The binder covers a surface of the bacterial prophage CP4-57 regulatory protein made of a lysine-rich helical stretch with an exposed tryptophan, the neighbouring strands, and a loop bearing aspartates. It is an antibody Fv, numbered sequentially along each chain. None of these binders has been made or assayed, and all structures and binding effects are predictions.

Target sequence: MHAPSALPETGFLRLKQIIGDPDANPPVPPLVPVKKSTWWKGCANGTYPEPVKIGPRATAWRVEDIRAFIEKCGRAAA

Starting binder: VH: QVQLVQSGAEVRKPGASVKVSCKASGDISDDLPISWVRQAPGQGLEWMGGIIPIADLTNYAQAFQGRVTITANESTSTAYMELSSLRSEDTAIYYCARESDYGDAFAYWGAGTLVTVSS VL: DIQMTQSPSTLSASIGDRVTITCRASEGIGNDLAWYQQKPGKAPKLLIYKASKLKSGAPSRFSGSGSGTDFTLTISSLQPDDFATYYCQQDYDLPKTFGGGTKLEIK

Here is the predicted structure of the unmutated complex.
């Protein structure tokens, strides 16, 4: 996990970059502050973006999809 | 309280396959990863692979790639591990283990299923 | 694959002793390290996760420390219930891998 506060325009995010990891060193702040089980349930039911495999044992999310989700949540709350 | 209940002991001949089940009960989410870990007699613990049931995402250790298939049935909260082309060195206790929402360690374990491979 | 080297393989100790078990990862794993206790005929039981966090319900005499590649499990005052085999495990990357185990025996 990298430390920058801003998301790049493209690329991939791993699970702990999205939901955070408060026990990591340094701690990883969440982009979407939900539990691991909540995140997976949301991915399966369409609430959250679907993952992609970026390797045989590596699952990730496109930055573009995460950014779009966060923006949608901001508009709904406003 | 989470309980993982595994199917009973199995005996197989070399070359056969075995399928072990692991049913979750209690206050547990089917969205959390389930892994299979085996332990041969007098030996340590060996991760075989796992599945995220709701996403049907599987990962296998290289040593078992091509021989192990891990599946899940969400409606019954049951995971399965099938190991094919059995050899005598596959004699082991096979555990299912499940992560919690708090870290990636195995917080919950089944009691294990003994699989004996002998001619 | 990340190899986990655990030492010693066997440790003899007396009730009341302070016991230290070590675990080394072949590459950096941050604090993604767990410790398990296993008694004969039983499934492993989680004691420590994230290198140093005590699992709810585990005795406070157990503690974990370390980060990166070098990790330690400490039992501050050994009790009869603590005679078991202990395993470290990295959960940083797949495949998840375990140390070879440390069998803690009565002296």
């Amino acid at each position: 996990m990298h430390a920058p506060s801003a998301l790049p325009e493209t690329g991939f995010l791993r699970l702990k970059q999205i939901i955070g990891d408060p026990d990591a060193n340094p701690p990883v702040p969440p982009l979407v502050p939900v539990k691991k089980s909540t995140w997976w349930k949301g991915c399966a039911n369409g609430t959250y973006p679907e993952p992609v495999k970026i390797g045989p044992r590596a699952t990730a999310w496109r930055v573009e999809d995460i950014r779009a989700f966060i923006e949608k949540c901001g508009r709904a709350a406003a | 309280q989470v309980q993982l209940v595994q199917s009973g002991a199995e005996v197989r001949k070399p070359g056969a396959s075995v399928k072990v089940s692991c049913k979750a009960s209690g206050d547990i989410s089917d969205d959390l990863p389930i892994s299979w870990v085996r332990q041969a007699p007098g030996q340590g613990l060996e991760w075989m692979g796992g599945i995220i049931p709701i996403a049907d995402l599987t990962n296998y250790a290289q040593a078992f790639q091509g021989r192990v298939t891990i599946t899940a049935n969400e409606s019954t909260s049951t995971a399965y591990m099938e190991l094919s082309s059995l050899r005598s060195e596959d004699t082991a206790i096979y555990y299912c283990a499940r992560e919690s929402d708090y870290g990636d360690a195995f917080a919950y374990w089944g009691a294990g299923t003994l699989v004996t491979v002998s001619s | 694959d990340i190899q986990m080297t655990q030492s010693p393989s066997t440790l003899s100790a007396s009730i009341g002793d302070r016991v230290t078990i070590t675990c080394r990862a072949s590459e950096g794993i941050g604090n993604d390290l767990a410790w398990y206790q296993q008694k004969p005929g039983k499934a492993p039981k989680l004691l420590i996760y994230k290198a140093s966090k005590l699992k709810s319900g585990a005795p406070s005499r157990f503690s974990g420390s370390g980060s990166g590649t070098d990790f330690t499990l400490t039992i501050s005052s050994l009790q009869p219930d603590d005679f078991a085999t202990y395993y470290c495990q990295q959960d940083y990357d797949l495949p998840k891998t375990f140390g070879g185990g440390t069998k803690l025996e009565i002296k």

In the starting model, heavy-chain CDR-H2 lies against target Trp40, CDR-H3 surrounds target Lys36, and the light chain meets the aspartate loop and target Arg57. Each trial modifies the parent, meaning the best design up to that point.

Trial 1 substitutes heavy-chain isoleucine 52 to valine, and the variant is predicted to outperform the parent. Both side chains rest against target Trp40 from CDR-H2. Valine keeps the hydrophobic, β-branched character with one carbon fewer and may fit the indole more comfortably, although the contacts show no difference. This variant becomes the parent.

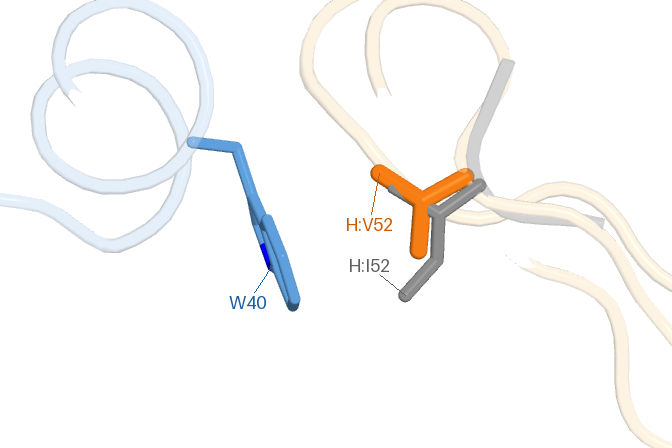
Heavy-chain isoleucine 52 to valine beside target Trp40, with the old side chain gray, the new one orange and target residues blue, as in all close-ups. In every panel, a dashed line is a polar contact in that particular model; the text goes by what most predictions agree on, which may be fewer bonds.

Trial 2 combines heavy-chain proline 33 to serine with light-chain lysine 50 to tyrosine, and the modelled variant binds far less favorably than the parent. Heavy-chain Pro33 only grazes target Lys36, while light-chain Lys50 sits near target Lys16, forms a salt bridge with Asp21 and touches Asp23. The variant has no reliable placement on the target. Loss of that salt bridge or of proline's rigidity in CDR-H1 could be responsible.

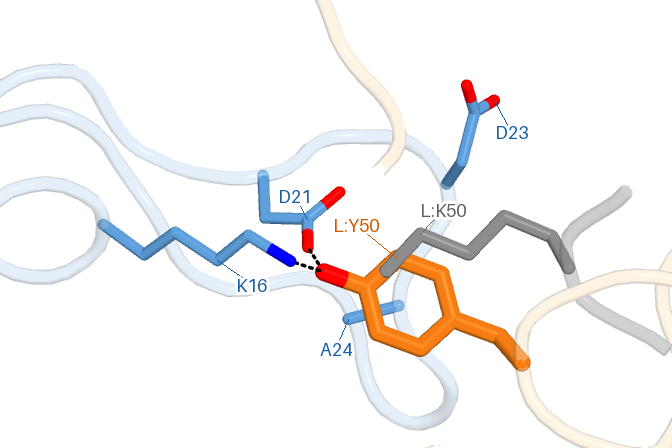
Light-chain lysine 50 to tyrosine, with target Lys16, Asp21, Asp23 and Ala24.

In trial 3, heavy-chain aspartate 31 to glycine and light-chain proline 95 to tryptophan leave predicted binding about the same. Glycine gives up most of the aspartate's contact with target Ser37 and Lys41, while tryptophan lies against target Arg57, which the proline only brushes. Light-chain Asp32 and Asp93 gain salt bridges to target Lys16 and Arg14, respectively, but heavy-chain contacts with target Lys36 and Arg57 are lost. These changes may cancel, and the parent is retained.

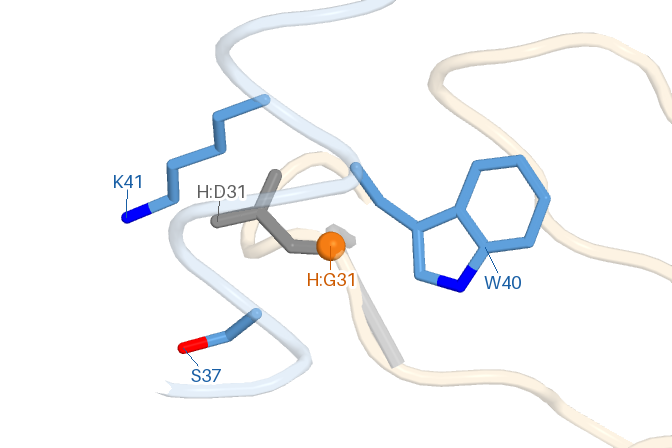
Heavy-chain aspartate 31 to glycine, with target Ser37, Trp40 and Lys41.

Trial 4 pairs heavy-chain valine 52 to methionine with light-chain proline 95 to phenylalanine, and is predicted to fall far short of the parent. The position of the binder becomes uncertain. A long methionine may crowd target Trp40 where valine fits. The aromatic ring near target Arg57 is a less obvious cause, since trial 3 accommodates tryptophan there, but the effects are not separated.

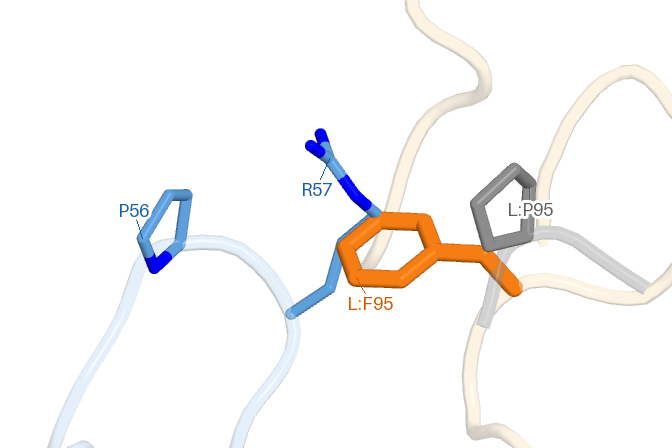
Light-chain proline 95 to phenylalanine, laid onto the earlier design's pose, with target Pro56 and Arg57.

With heavy-chain proline 33 to aspartate and light-chain leucine 94 to valine, the trial 5 variant binds much less favorably in the model. The parent's leucine contacts target Arg57 from CDR-L3, but the variant cannot be placed with confidence. As in trial 2, heavy-chain Pro33 is replaced, which suggests a role in shaping CDR-H1, though each trial carries a second substitution.

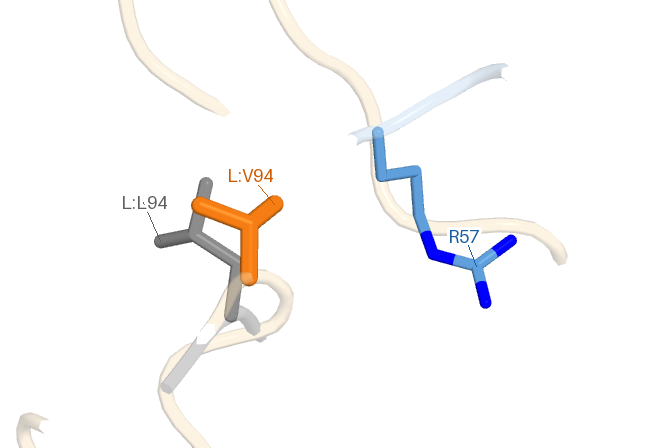
Light-chain leucine 94 to valine, with target Arg57.

In trial 6, heavy-chain aspartate 31 to histidine and isoleucine 54 to leucine are predicted to make binding much worse. The aspartate adjoins target Ser37 and Lys41, and the isoleucine touches Trp40, Lys41 and Ala44. No dependable arrangement emerges for the variant. Histidine's bulk or leucine's different branching may fit poorly against this helix.

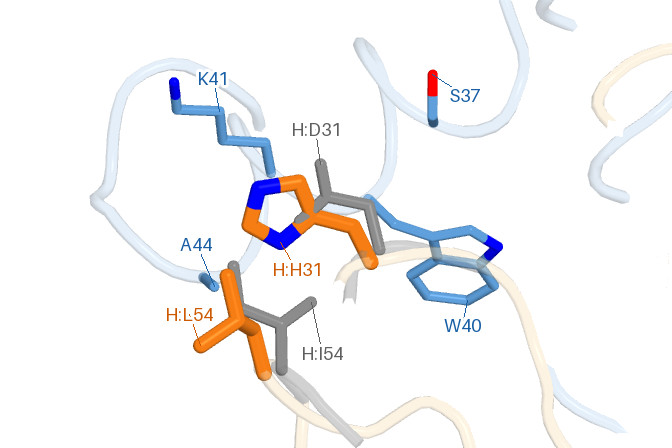
Heavy-chain aspartate 31 to histidine and isoleucine 54 to leucine, with target Ser37, Trp40, Lys41 and Ala44.

Trial 7 introduces heavy-chain isoleucine 54 to valine and alanine 55 to isoleucine, and the pair is computed to outperform the parent. Val54 keeps target Trp40 and Ala44 while releasing Lys41. Where the alanine reaches only Trp40, Ile55 also covers target Cys43 and Ala44. Redistributing bulk within CDR-H2 plausibly buries this nonpolar patch better, though neither substitution is tested alone. Both are carried forward.

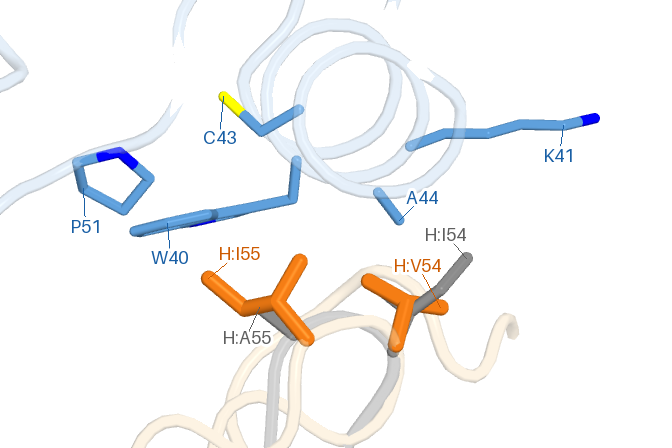
Heavy-chain isoleucine 54 to valine and alanine 55 to isoleucine, with target Trp40, Lys41, Cys43, Ala44 and Pro51.

Trial 8 changes light-chain lysine 96 to phenylalanine, and the modelled complex is far less favorable than the parent's. Neither residue makes a persistent contact with the target. Around target Arg57, light-chain Asp1 and Pro95 gain contacts, while the backbone hydrogen bond from heavy-chain Tyr60 disappears. These shifts hardly explain so large an effect, and the lysine may instead support the neighbouring loops.

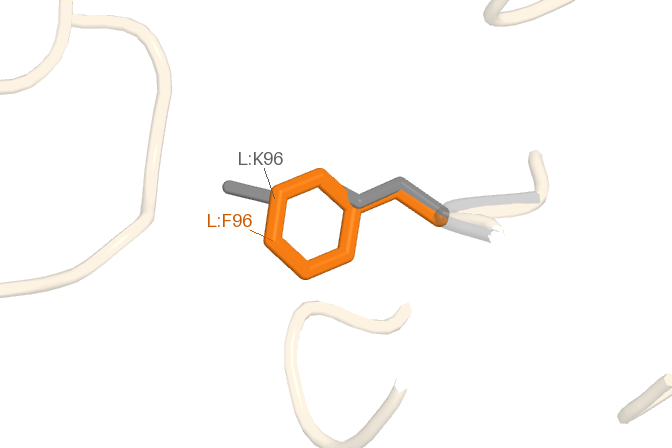
Light-chain lysine 96 to phenylalanine, with no target residue close enough to be drawn.

In trial 9, heavy-chain valine 54 to phenylalanine and asparagine 59 to phenylalanine greatly weaken predicted binding. Phe59 stays against target Arg57, as the asparagine does, but Phe54 loses target Trp40 and scarcely reaches Ala44. Heavy-chain Ile55 also leaves target Cys43. The added rings appear to disturb the seating of CDR-H2 on the helix.

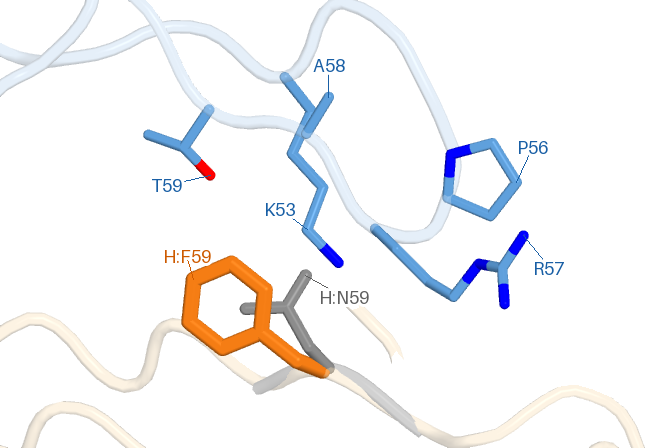
Heavy-chain asparagine 59 to phenylalanine, with target Lys53, Pro56, Arg57, Ala58 and Thr59.

Trial 10 combines heavy-chain glycine 103 to serine with light-chain leucine 94 to lysine, and is predicted to surpass the parent. Ser103 preserves the glycine's backbone hydrogen bond to target Lys36, and Lys94 lies along target Arg57 as the leucine does. The contacts therefore leave the gain unexplained. Serine might steady CDR-H3, and lysine can pack through its aliphatic stem while its charge faces solvent. Both substitutions enter the parent.

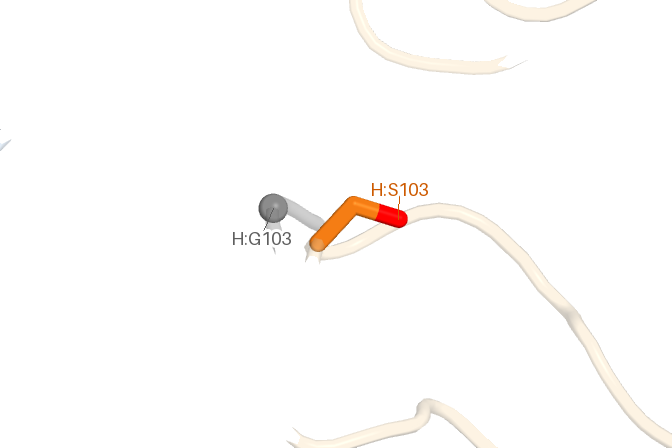
Heavy-chain glycine 103 to serine, with no target residue close enough to be drawn.

In trial 11, the variant with heavy-chain aspartate 31 to glycine and light-chain aspartate 91 to tyrosine binds about as favorably as the parent in the model. Glycine again only skims target Ser37 and Lys41, and neither residue at light-chain position 91 engages the target steadily. Heavy-chain Val54 gains target Lys41, while heavy-chain Leu32 loses target Lys36. Together with trial 3, this suggests that heavy-chain Asp31 is dispensable. The parent is unchanged.

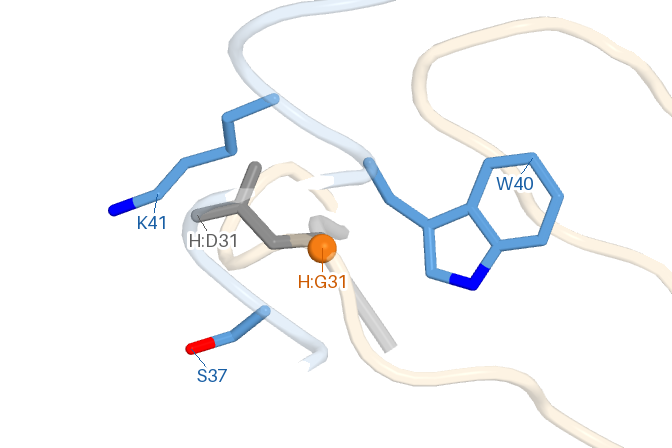
Heavy-chain aspartate 31 to glycine, with target Ser37, Trp40 and Lys41.

In trial 12, heavy-chain leucine 32 to glycine and leucine 57 to arginine are expected to make binding far worse. Leu32 lies against target Lys36 and Ser37, and Leu57 spans target Trp40, Lys53 and Thr59. The variant finds no well-defined position. Glycine removes packing surface and arginine brings positive charge toward Lys53, so either could contribute.

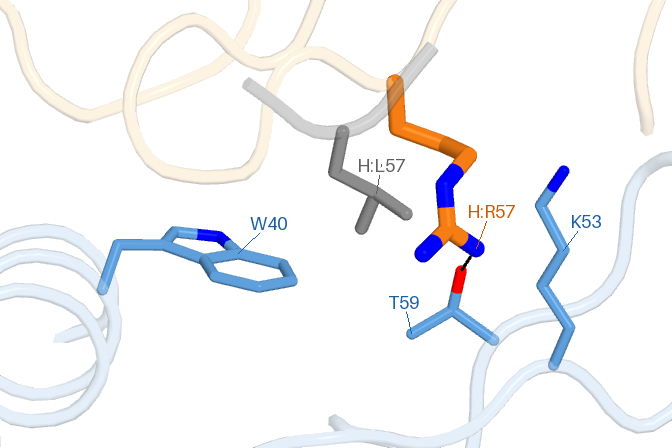
Heavy-chain leucine 57 to arginine, with target Trp40, Lys53 and Thr59.

Trial 13 pairs light-chain aspartate 32 to glutamate with lysine 94 to threonine, and is predicted to underperform the parent. Glutamate keeps both the salt bridge to target Lys16 and the proximity to like-charged Asp21, and threonine still touches target Arg57. The light chain gains salt bridges to target Arg14, Asp23 and Arg57, while heavy-chain Tyr60 loses its hydrogen bond to Arg57. The extra ion pairs bring no net benefit, and the contacts do not identify the cause.

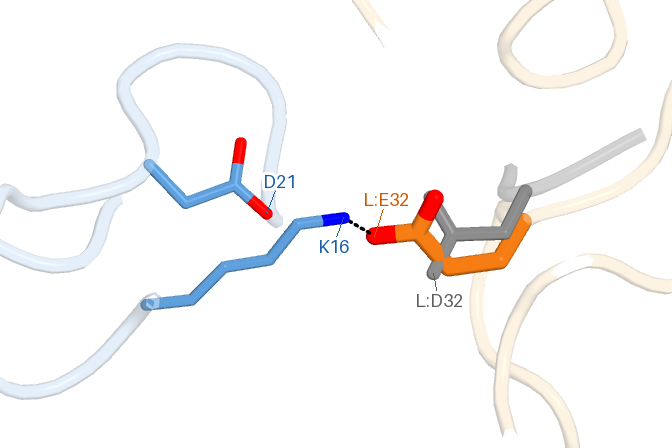
Light-chain aspartate 32 to glutamate, with target Lys16 and Asp21.

With heavy-chain isoleucine 55 to leucine and serine 100 to tryptophan, the trial 14 variant binds less favorably than the parent in the model. Leucine covers the same target residues as the parent's isoleucine, namely Trp40, Cys43, Ala44 and Pro51. Trp100 retains the backbone hydrogen bond to target Lys36 but adds no contact. Target Arg57 again exchanges heavy-chain Tyr60 for light-chain partners. Altered branching in CDR-H2 or unproductive bulk in CDR-H3 may account for the decline.

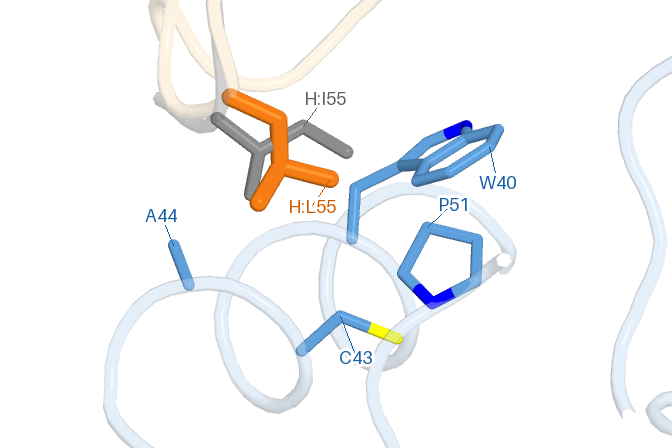
Heavy-chain isoleucine 55 to leucine, with target Trp40, Cys43, Ala44 and Pro51.

In trial 15, heavy-chain asparagine 59 to methionine and serine 103 to arginine sharply worsen predicted binding. Met59 still contacts target Arg57, and Arg103 keeps the backbone hydrogen bond to target Lys36. Elsewhere, heavy-chain Ile55 and Leu57 lose target Ala44 and Lys53, respectively, and light-chain Asp32 loses its salt bridge to target Lys16. The larger side chains may displace the binder, and arginine's charge seems ill suited to this basic region.

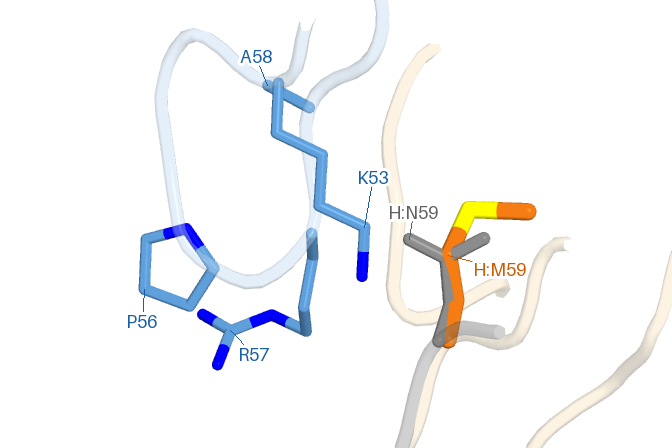
Heavy-chain asparagine 59 to methionine, with target Lys53, Pro56, Arg57 and Ala58.

Trial 16 substitutes light-chain aspartate 32 to tryptophan, and is predicted to rank far below the parent. The indole lies against target Lys16 and Asp21 but cannot replace the salt bridge to Lys16. Relief of like-charge pairings and new light-chain contacts with target Asp23 and Arg57 do not compensate. As a lone substitution, this points to a preference for a carboxylate over a bulky aromatic here.

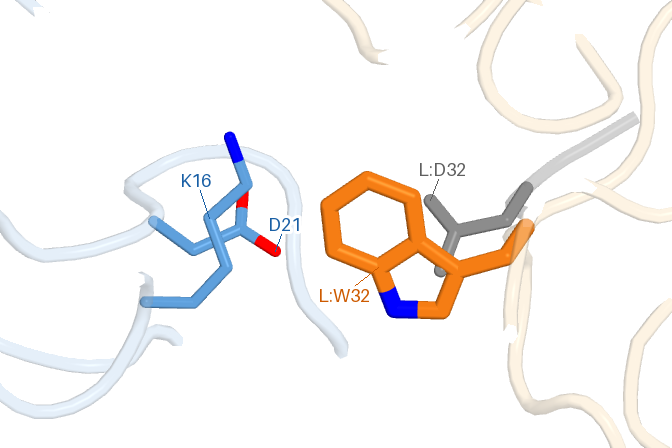
Light-chain aspartate 32 to tryptophan, with target Lys16 and Asp21.

In trial 17, the variant with heavy-chain isoleucine 55 to tryptophan and asparagine 59 to aspartate binds less favorably than the parent in the model. Trp55 keeps the isoleucine's contacts and extends to target Glu50, while Asp59 stays against target Arg57 and adds a salt bridge to Lys53. The added contacts do not explain the decline, though crowding by the indole or the cost of desolvating the aspartate might.

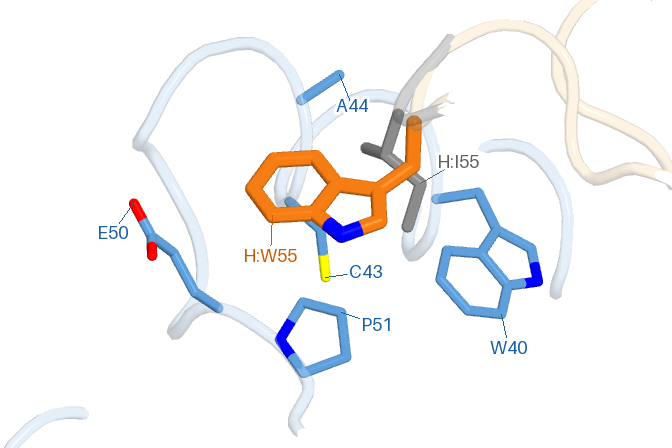
Heavy-chain isoleucine 55 to tryptophan, with target Trp40, Cys43, Ala44, Glu50 and Pro51.

In trial 18, heavy-chain isoleucine 55 to valine and light-chain aspartate 32 to glutamate make little difference to predicted binding. Valine holds target Trp40, Cys43 and Ala44 but no longer reaches Pro51. Glutamate preserves the salt bridge to target Lys16, and light-chain Lys50 gains one to target Asp23. Both conservative substitutions appear tolerated, which hints that the threonine underlies the decline in trial 13. The parent is retained.

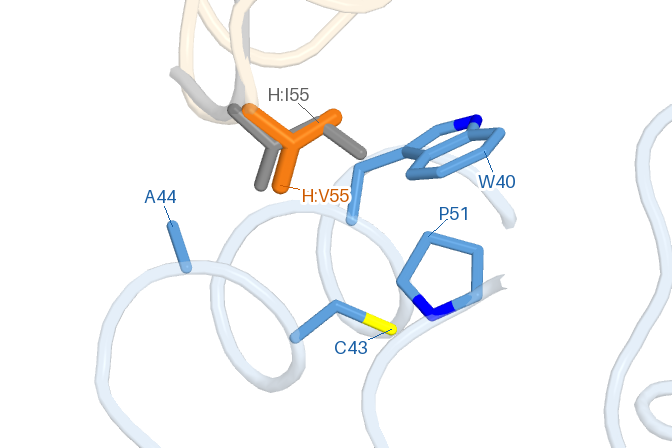
Heavy-chain isoleucine 55 to valine, with target Trp40, Cys43, Ala44 and Pro51.

The best design overall comes from trial 10 and differs from the start at heavy-chain Val52, Val54, Ile55 and Ser103 and light-chain Lys94. It is predicted to bind far better than the starting binder, with a confidently modelled interface.

Final binder: VH: QVQLVQSGAEVRKPGASVKVSCKASGDISDDLPISWVRQAPGQGLEWMGGIVPVIDLTNYAQAFQGRVTITANESTSTAYMELSSLRSEDTAIYYCARESDYSDAFAYWGAGTLVTVSS VL: DIQMTQSPSTLSASIGDRVTITCRASEGIGNDLAWYQQKPGKAPKLLIYKASKLKSGAPSRFSGSGSGTDFTLTISSLQPDDFATYYCQQDYDKPKTFGGGTKLEIK

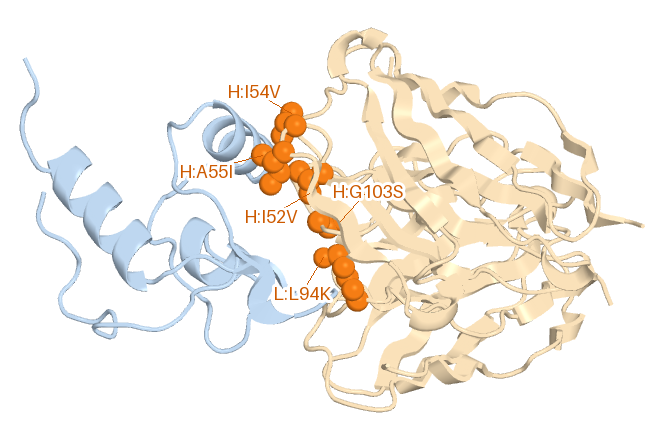
The whole final complex, with the target pale blue, the binder pale orange and the side chains that differ from the start as orange spheres.

For this target, the predictions favor compact, β-branched hydrophobic side chains over the patch formed by Trp40, Cys43, Ala44 and Pro51. These are valine at heavy-chain positions 52 and 54 and isoleucine or valine at 55, with Leu57 alongside. Target Lys36 is held by heavy-chain Glu99 and Asp104 and by the backbone at positions 100 and 103, both serine in the best design, with Asp101 hydrogen-bonding beside it. On the light chain, the favored arrangement has an acidic residue at 32 facing target Lys16, lysines at 50 and 53 facing target Asp21 and Asp23, and Lys94 along target Arg57.

The predictions disfavor tryptophan at light-chain position 32 and phenylalanine in place of light-chain Lys96. Less certainly, because the evidence comes from paired substitutions, they argue against bulky side chains in CDR-H2 and CDR-H3, added positive charge near the target's lysines, and replacement of heavy-chain Pro33 or Asn59. Additional contacts or salt bridges alone do not reliably improve predicted binding on this surface.